Engineer: The target is the twitching motility protein PilT from Bacteroidota, possibly one domain of it: MRVFIDANILVAVVNKEYPLYTYASRALSWITANRHQPVTTSVSLAITYYFAEKKHGTVSAKERIALLADHLMIADCGKTEVTQAATEKKVKDFEDGLQYFAALNTGCSCLVTENVKDFYFSKIDVLTAKGFLLKVYGERG

The starting nanobody, numbered sequentially along its chain, is: QLQLVESGGGLVQAGGSMRLSCAASRNILLYLMGWHRQAPGKQRELVAKIYGRRIYYADSVKGRFTISRDNTKNTVYLQMNSLKVEDTAVYYCAADGLFEDEDYWGQGTQVTVSS

The two are predicted to dock like this:
Amino acid sequence: MRVFIDANILVAVVNKEYPLYTYASRALSWITANRHQPVTTSVSLAITYYFAEKKHGTVSAKERIALLADHLMIADCGKTEVTQAATEKKVKDFEDGLQYFAALNTGCSCLVTENVKDFYFSKIDVLTAKGFLLKVYGERG
Amino acid sequence: QLQLVESGGGLVQAGGSMRLSCAASRNILLYLMGWHRQAPGKQRELVAKIYGRRIYYADSVKGRFTISRDNTKNTVYLQMNSLKVEDTAVYYCAADGLFEDEDYWGQGTQVTVSS
Repeated sequence: MRVFIDANILVAVVNKEYPLYTYASRALSWITANRHQPVTTSVSLAITYYFAEKKHGTVSAKERIALLADHLMIADCGKTEVTQAATEKKVKDFEDGLQYFAALNTGCSCLVTENVKDFYFSKIDVLTAKGFLLKVYGERG
Repeated sequence: QLQLVESGGGLVQAGGSMRLSCAASRNILLYLMGWHRQAPGKQRELVAKIYGRRIYYADSVKGRFTISRDNTKNTVYLQMNSLKVEDTAVYYCAADGLFEDEDYWGQGTQVTVSS
């Protein structure tokens, strides 16, 4: 399956931000280890780089982004997705709209984000990193 | 937990060559892998690192040392050519994973270059 990863998840991974890092890193590891496809956009990576550069400096941030990008599909996010995000009235945050429509048009089956409420209108599953782990490990409680 | 085991160190004459190996206990695709060294009385220093297809060398070893990896064997190598007495140090393999909380280090292997 294809799983879209929001910028806030990627930031937590690259900057090792607790407590989210624990769940975010495990979620990405699970997706890759099980031959599924983590997906993001270049916009999401630019946001991630901004925060990584502030913490790690330019050289280290680029190294971490490069390694991360080796293991991510970078979805198309061009005129189609921009137009969709700009015209969808339910989208409040434009970056969320870009990520959402990139995820849909790339065939993602879910979107992993810490801002689940921002995607209340979603046609695909929207899960926190922890919620994703609970789902894929099959725990029913 | 990732475990790293270095091998290949020993005694070599100046101008000689040596190859170090770092065997990882599991897949290393999502790690920045590197070699560090610590000479007596000095701080540990980065020698080389490899992450994806990208490679970095410290200026002091550029052109003489080559880092490589074999992902099917979960092993990182350091080929050291044209060795100098100044290269004498304990060499450590290190791994920094995007998906792991901590850096992982091997036990170190001694490299001694005699004149």

Analyst: Nothing here is measured; all structures and effects on binding are computed predictions.

Engineer: Take the starting nanobody as the reference and compare it with Glu100Ile/Asp101Met, in CDR3. Which binds more tightly?

Analyst: The reference is predicted to, so it stays. Two acidic side chains become hydrophobic, but neither design can be placed reliably on the target, so contacts cannot explain the loss.

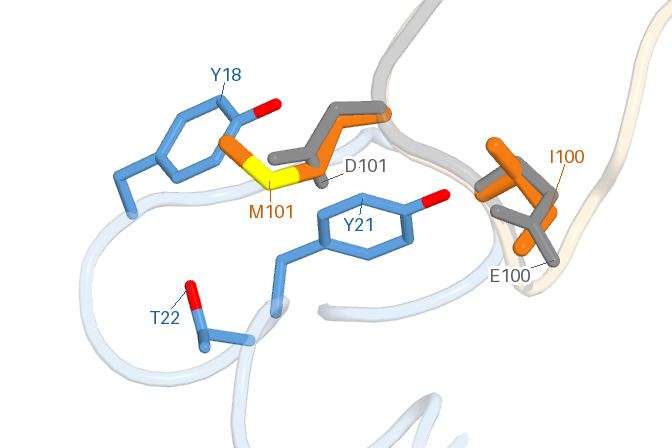
Glu100Ile/Asp101Met near target Tyr18, Tyr21 and Thr22, with old side chains gray, new ones orange and target residues blue. In every panel, a dashed line is a polar contact in that particular model; the description keeps to bonds found in a majority of the models.

Engineer: What's the likely effect of Tyr51Arg, in CDR2?

Analyst: Likely a loss in binding, so Tyr51 stays. An aromatic ring gives way to a flexible, positive side chain. With no dependable pose before or after, the cause is unclear.

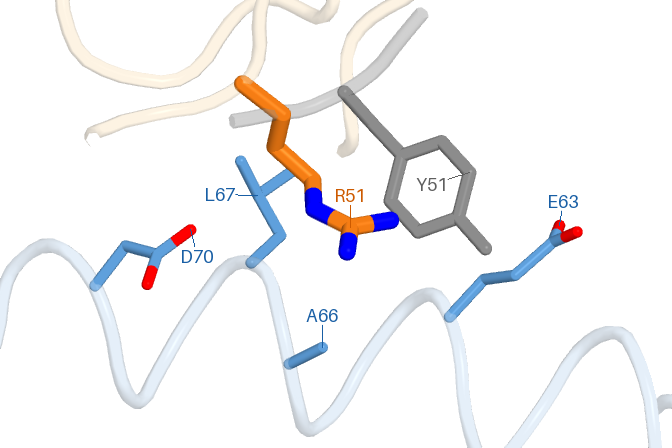
Tyr51Arg with target Glu63, Ala66, Leu67 and Asp70.

Engineer: Would you expect Phe99Ile, in CDR3, to loosen the binder's hold?

Analyst: Yes, the predicted hold loosens, and the change is dropped. Isoleucine is still hydrophobic, but smaller and branched next to the backbone. The binder's placement remains too uncertain to say why that matters.

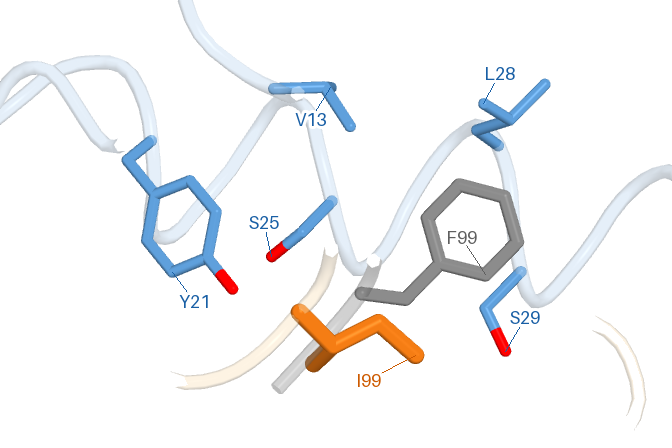
Phe99Ile with target Val13, Tyr21, Ser25, Leu28 and Ser29.

Engineer: Which binds more tightly, the Phe99Leu variant or the reference?

Analyst: The variant, by prediction, and it becomes the reference. A credible pose now appears, with Leu99 resting against Ser25, Leu28 and Ser29 on a target helix. Leucine and isoleucine are the same size, so shape probably matters: branching farther from the backbone may suit this surface better than either an early branch or a broad ring.

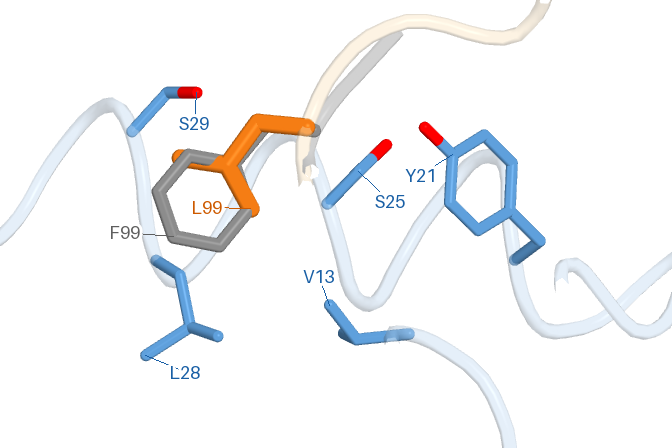
Phe99Leu with target Val13, Tyr21, Ser25, Leu28 and Ser29.

Engineer: What is Leu32Asn/Leu99Trp likely to do?

Analyst: Likely a large loss in binding, so both leucines stay. In the reference, CDR1's Leu32 lies against target Glu63 and Leu67 while Leu99 sits on its helix; the variant has no reliable pose. Added polarity at 32 or bulk at 99 could be responsible.

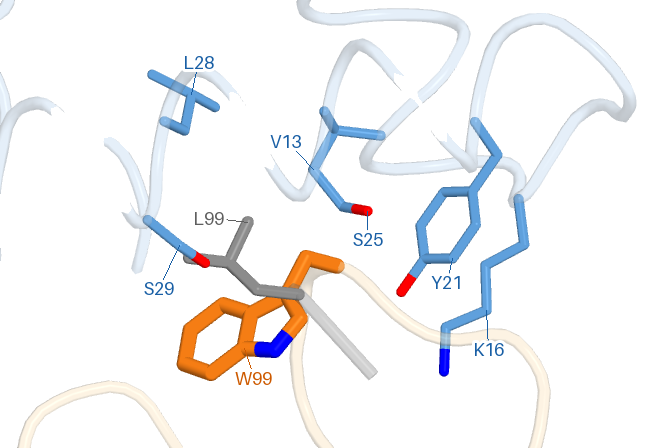
Leu99Trp, laid onto the earlier design's pose, with target Tyr21, Ser25, Leu28 and Ser29.

Engineer: Should Gly52His, in CDR2, loosen the hold?

Analyst: Yes, the modelled hold weakens, and Gly52 stays. Glycine only grazes target Leu67 and Asp70. Histidine hydrogen-bonds to Asp70, as the binder's Tyr51 now does, but binder Arg54 loses its salt bridge to that residue, among other shifts. The new bonds may not repay the disturbance.

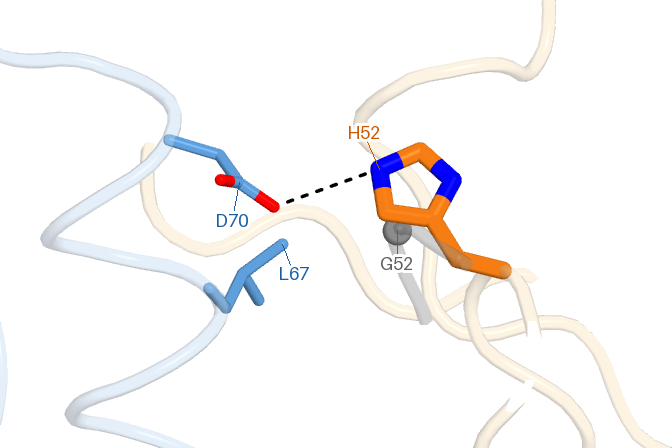
Gly52His with target Leu67 and Asp70.

Engineer: Set Gly52Leu against the reference. Which binds more tightly?

Analyst: The reference, by a wide predicted margin, so it stands. Leucine might seem a natural partner for target Leu67, yet glycine's light contact gives way to an uncertain placement of the whole binder. Perhaps there is little room here, or the loop needs glycine's backbone freedom.

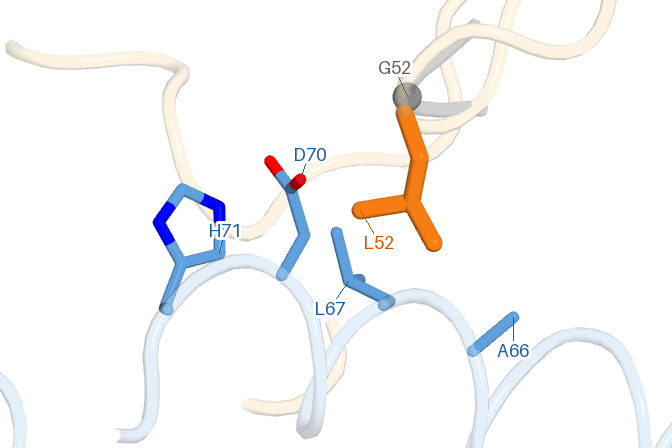
Gly52Leu with target Ala66, Leu67, Asp70 and His71.

Engineer: What's the likely effect of Glu100Asp?

Analyst: Likely a gain in binding, and Asp100 joins the reference. Both residues hydrogen-bond through the backbone to target Lys16 and Tyr21, so the contacts don't explain it. Aspartate carries the same charge on a shorter side chain, which might steady CDR3.

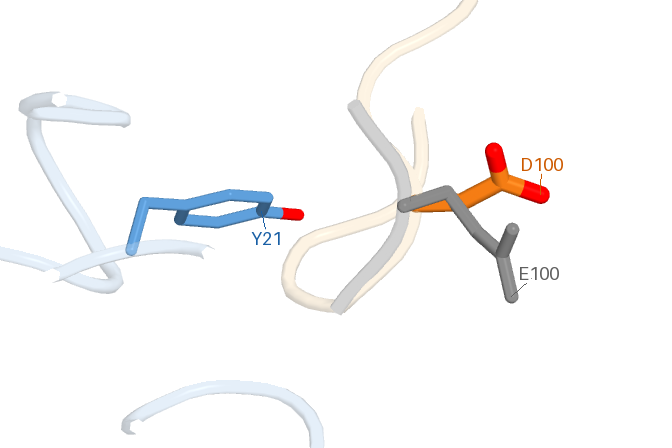
Glu100Asp with target Tyr21.

Engineer: Would you expect Asp101Pro to weaken the grip?

Analyst: No, it is predicted to tighten it, and Pro101 is carried forward. Aspartate hydrogen-bonds to target Tyr18 and touches both Tyr18 and Tyr21. Proline keeps only the Tyr21 contact, and binder Leu32 loses target Leu67. Since contacts are lost, the gain may come from proline's ring holding the loop in a suitable shape.

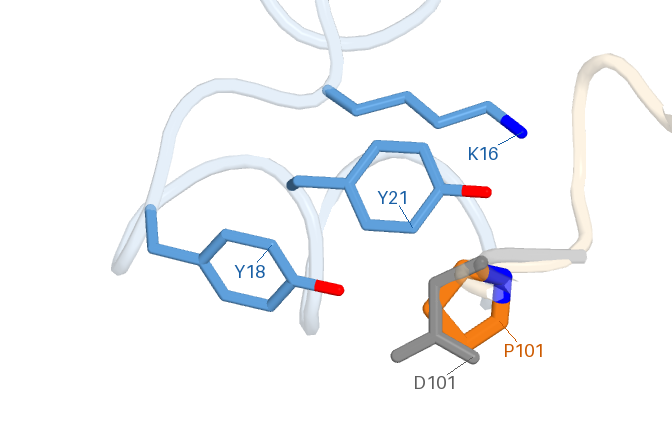
Asp101Pro with target Lys16, Tyr18 and Tyr21.

Engineer: Compare Leu29Asn, in CDR1, with the reference. Which holds the target better?

Analyst: Neither; their predicted binding looks equivalent, so Leu29 stays. Either side chain just brushes target Leu67 and His71, which suggests a peripheral position that tolerates polarity. Binder Leu32 regains its contact with Leu67, to no evident benefit.

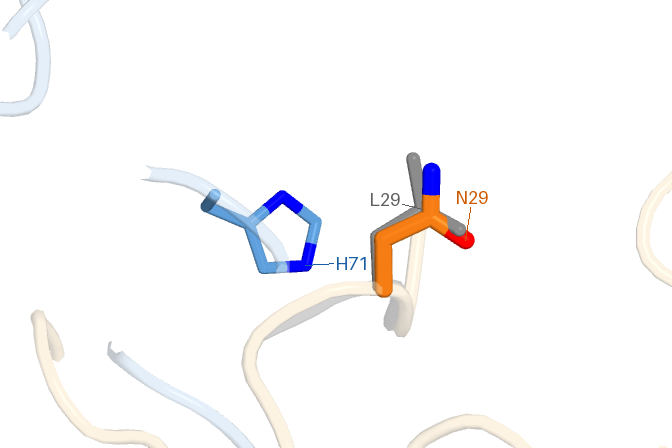
Leu29Asn with target His71.

Engineer: What would Gly97Leu, in CDR3, probably do?

Analyst: Binding is expected to fall sharply, so Gly97 remains. The backbone hydrogen bond to target Lys16 survives and binder Leu32 again reaches target Leu67, so the contacts leave the loss unexplained. The loop may need a bend that glycine makes more easily.

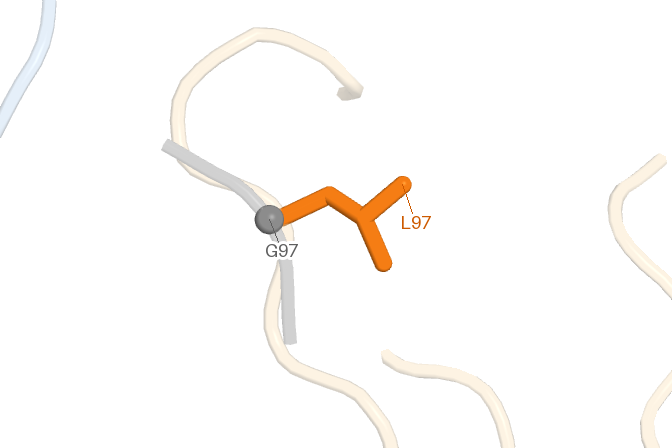
Gly97Leu, with no target residue near enough to be drawn.

Engineer: Would Tyr31Asn/Lys49Val loosen the hold?

Analyst: Yes, greatly in the prediction, and neither change is kept. In the reference, CDR1's Tyr31 skims target Leu67, while CDR2's Lys49 lies against target Glu63 and forms a salt bridge with it. The variant has no trustworthy pose. Losing that charge pair is a plausible cause, though Tyr31Asn may contribute.

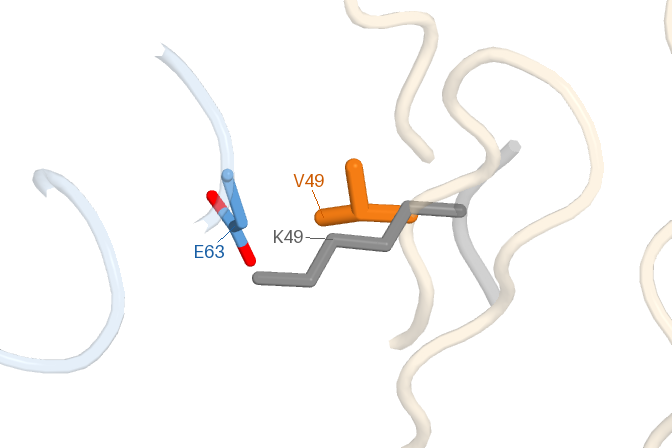
Lys49Val with target Glu63.

Engineer: Between Gly52Thr and the reference, which binds more tightly?

Analyst: The reference is computed to bind far more tightly, and it stays. Threonine presses on target Leu67 and Asp70, which glycine hardly reaches, and hydrogen-bonds to Asp70. Yet histidine, leucine and threonine all lose despite their different chemistry, suggesting that smallness or flexibility here outweighs extra contact.

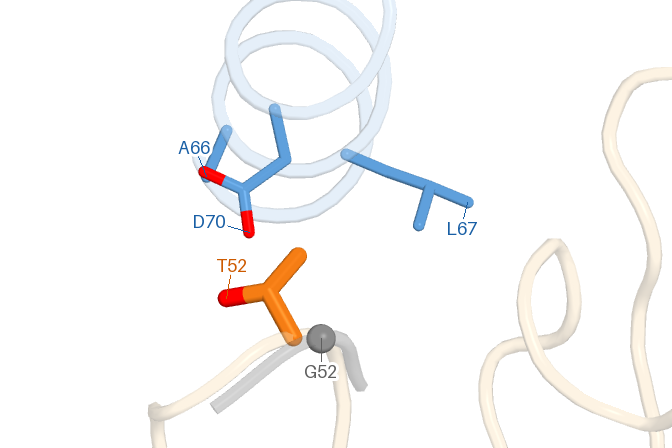
Gly52Thr with target Ala66, Leu67 and Asp70.

Engineer: What's the likely effect of Leu99Glu/Pro101Arg?

Analyst: Likely a large drop in binding, so the reference is unchanged. Leu99 covers target Ser25, Leu28 and Ser29, and Pro101 meets target Tyr21; with both replaced, the binder's position becomes uncertain. Burying a charge at 99 could be costly, as could freeing the loop at 101, but this variant cannot separate them.

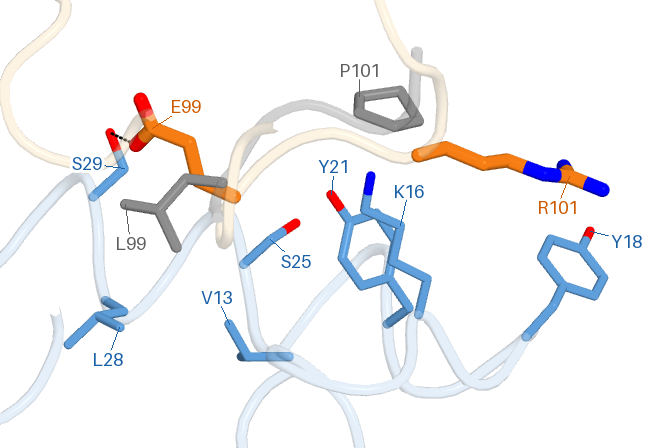
Leu99Glu/Pro101Arg with target Tyr18, Tyr21, Ser25, Leu28 and Ser29.

Engineer: Would you expect Leu30Arg/Arg54Met to loosen the hold?

Analyst: No, the predicted hold is about the same, and the reference stays. In CDR1, Arg30 keeps leucine's contact with target His71 and adds packing on Asp70 and a hydrogen bond to its backbone. In CDR2, Met54 trades arginine's contact with target Ala66 and salt bridge to Asp70 for packing on Lys62 and Glu63. Other contacts shift too, so gains and losses may cancel.

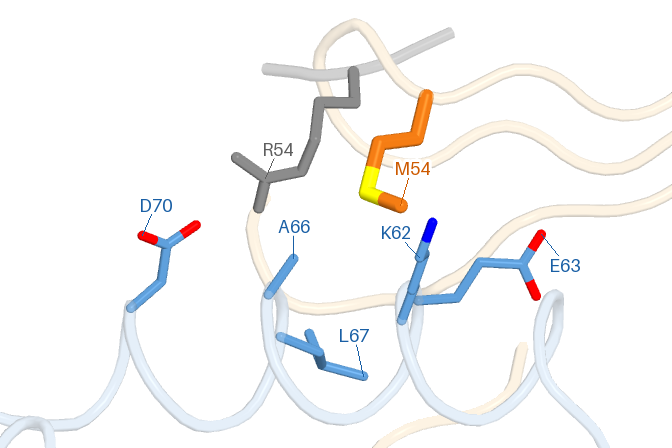
Arg54Met with target Lys62, Glu63, Ala66, Leu67 and Asp70.

Engineer: Compare Leu32Phe/Tyr56Lys with the reference. Which binds more tightly?

Analyst: The variant is predicted to, and both changes are kept. Leu32 touches only target Glu63, whereas the larger phenylalanine spans Glu63, Arg64 and Leu67. In CDR2, Tyr56 has no consistent partner, while Lys56 forms a salt bridge with target Glu63. Broader packing and charge pairing could each help, but neither can be credited alone.

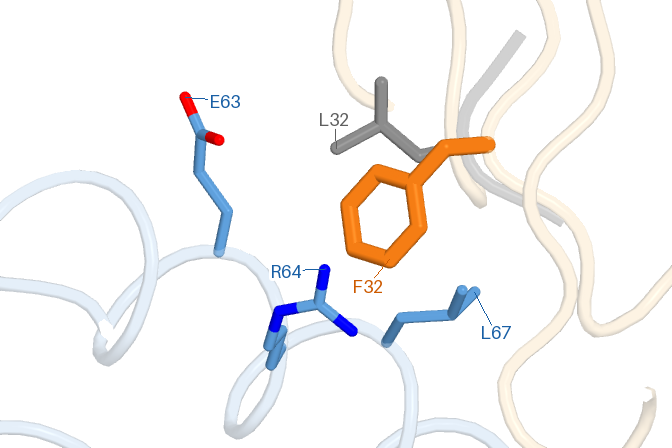
Leu32Phe with target Glu63, Arg64 and Leu67.

Engineer: Which design ranks best overall?

Analyst: The one carrying Leu32Phe/Tyr56Lys/Phe99Leu/Glu100Asp/Asp101Pro. It has a confidently modelled interface and is predicted to bind far better than the start. Its sequence is: QLQLVESGGGLVQAGGSMRLSCAASRNILLYFMGWHRQAPGKQRELVAKIYGRRIKYADSVKGRFTISRDNTKNTVYLQMNSLKVEDTAVYYCAADGLLDPEDYWGQGTQVTVSS

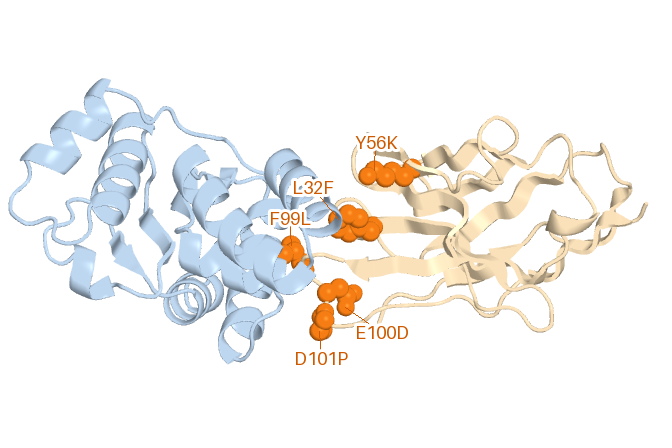
The final complex, with the target pale blue, the binder pale orange and side chains that differ from the start as orange spheres.

Engineer: What does this target want from a binder?

Analyst: The predictions favor a CDR3 with well-fitted hydrophobic side chains and a backbone placed for hydrogen bonding. Leu98 packs against target Arg64, Leu67 and Leu68, and Leu99 against Ser25, Leu28 and Ser29. The backbone of Gly97, Leu98 and Asp100 bonds to the target's Lys16 and Tyr21 patch, and Pro101 rests on that tyrosine. Binder Asp96 pairs with target Lys16 and Arg64.

From the other loops, they favor positive charges facing the target's acids: Lys49 and Lys56 for Glu63, and Arg54 for Asp70, although one variant without that last bridge fares about as well. Binder Phe32 and Tyr51 add aromatic packing around Glu63, and Leu30 meets target His71.

They argue against replacing Gly52 or Gly97, even where a side chain adds contacts, and against isoleucine or phenylalanine at 99 and arginine at 51. Paired changes warn, less specifically, against bulk or charge at 99, asparagine at 32 and removing Lys49.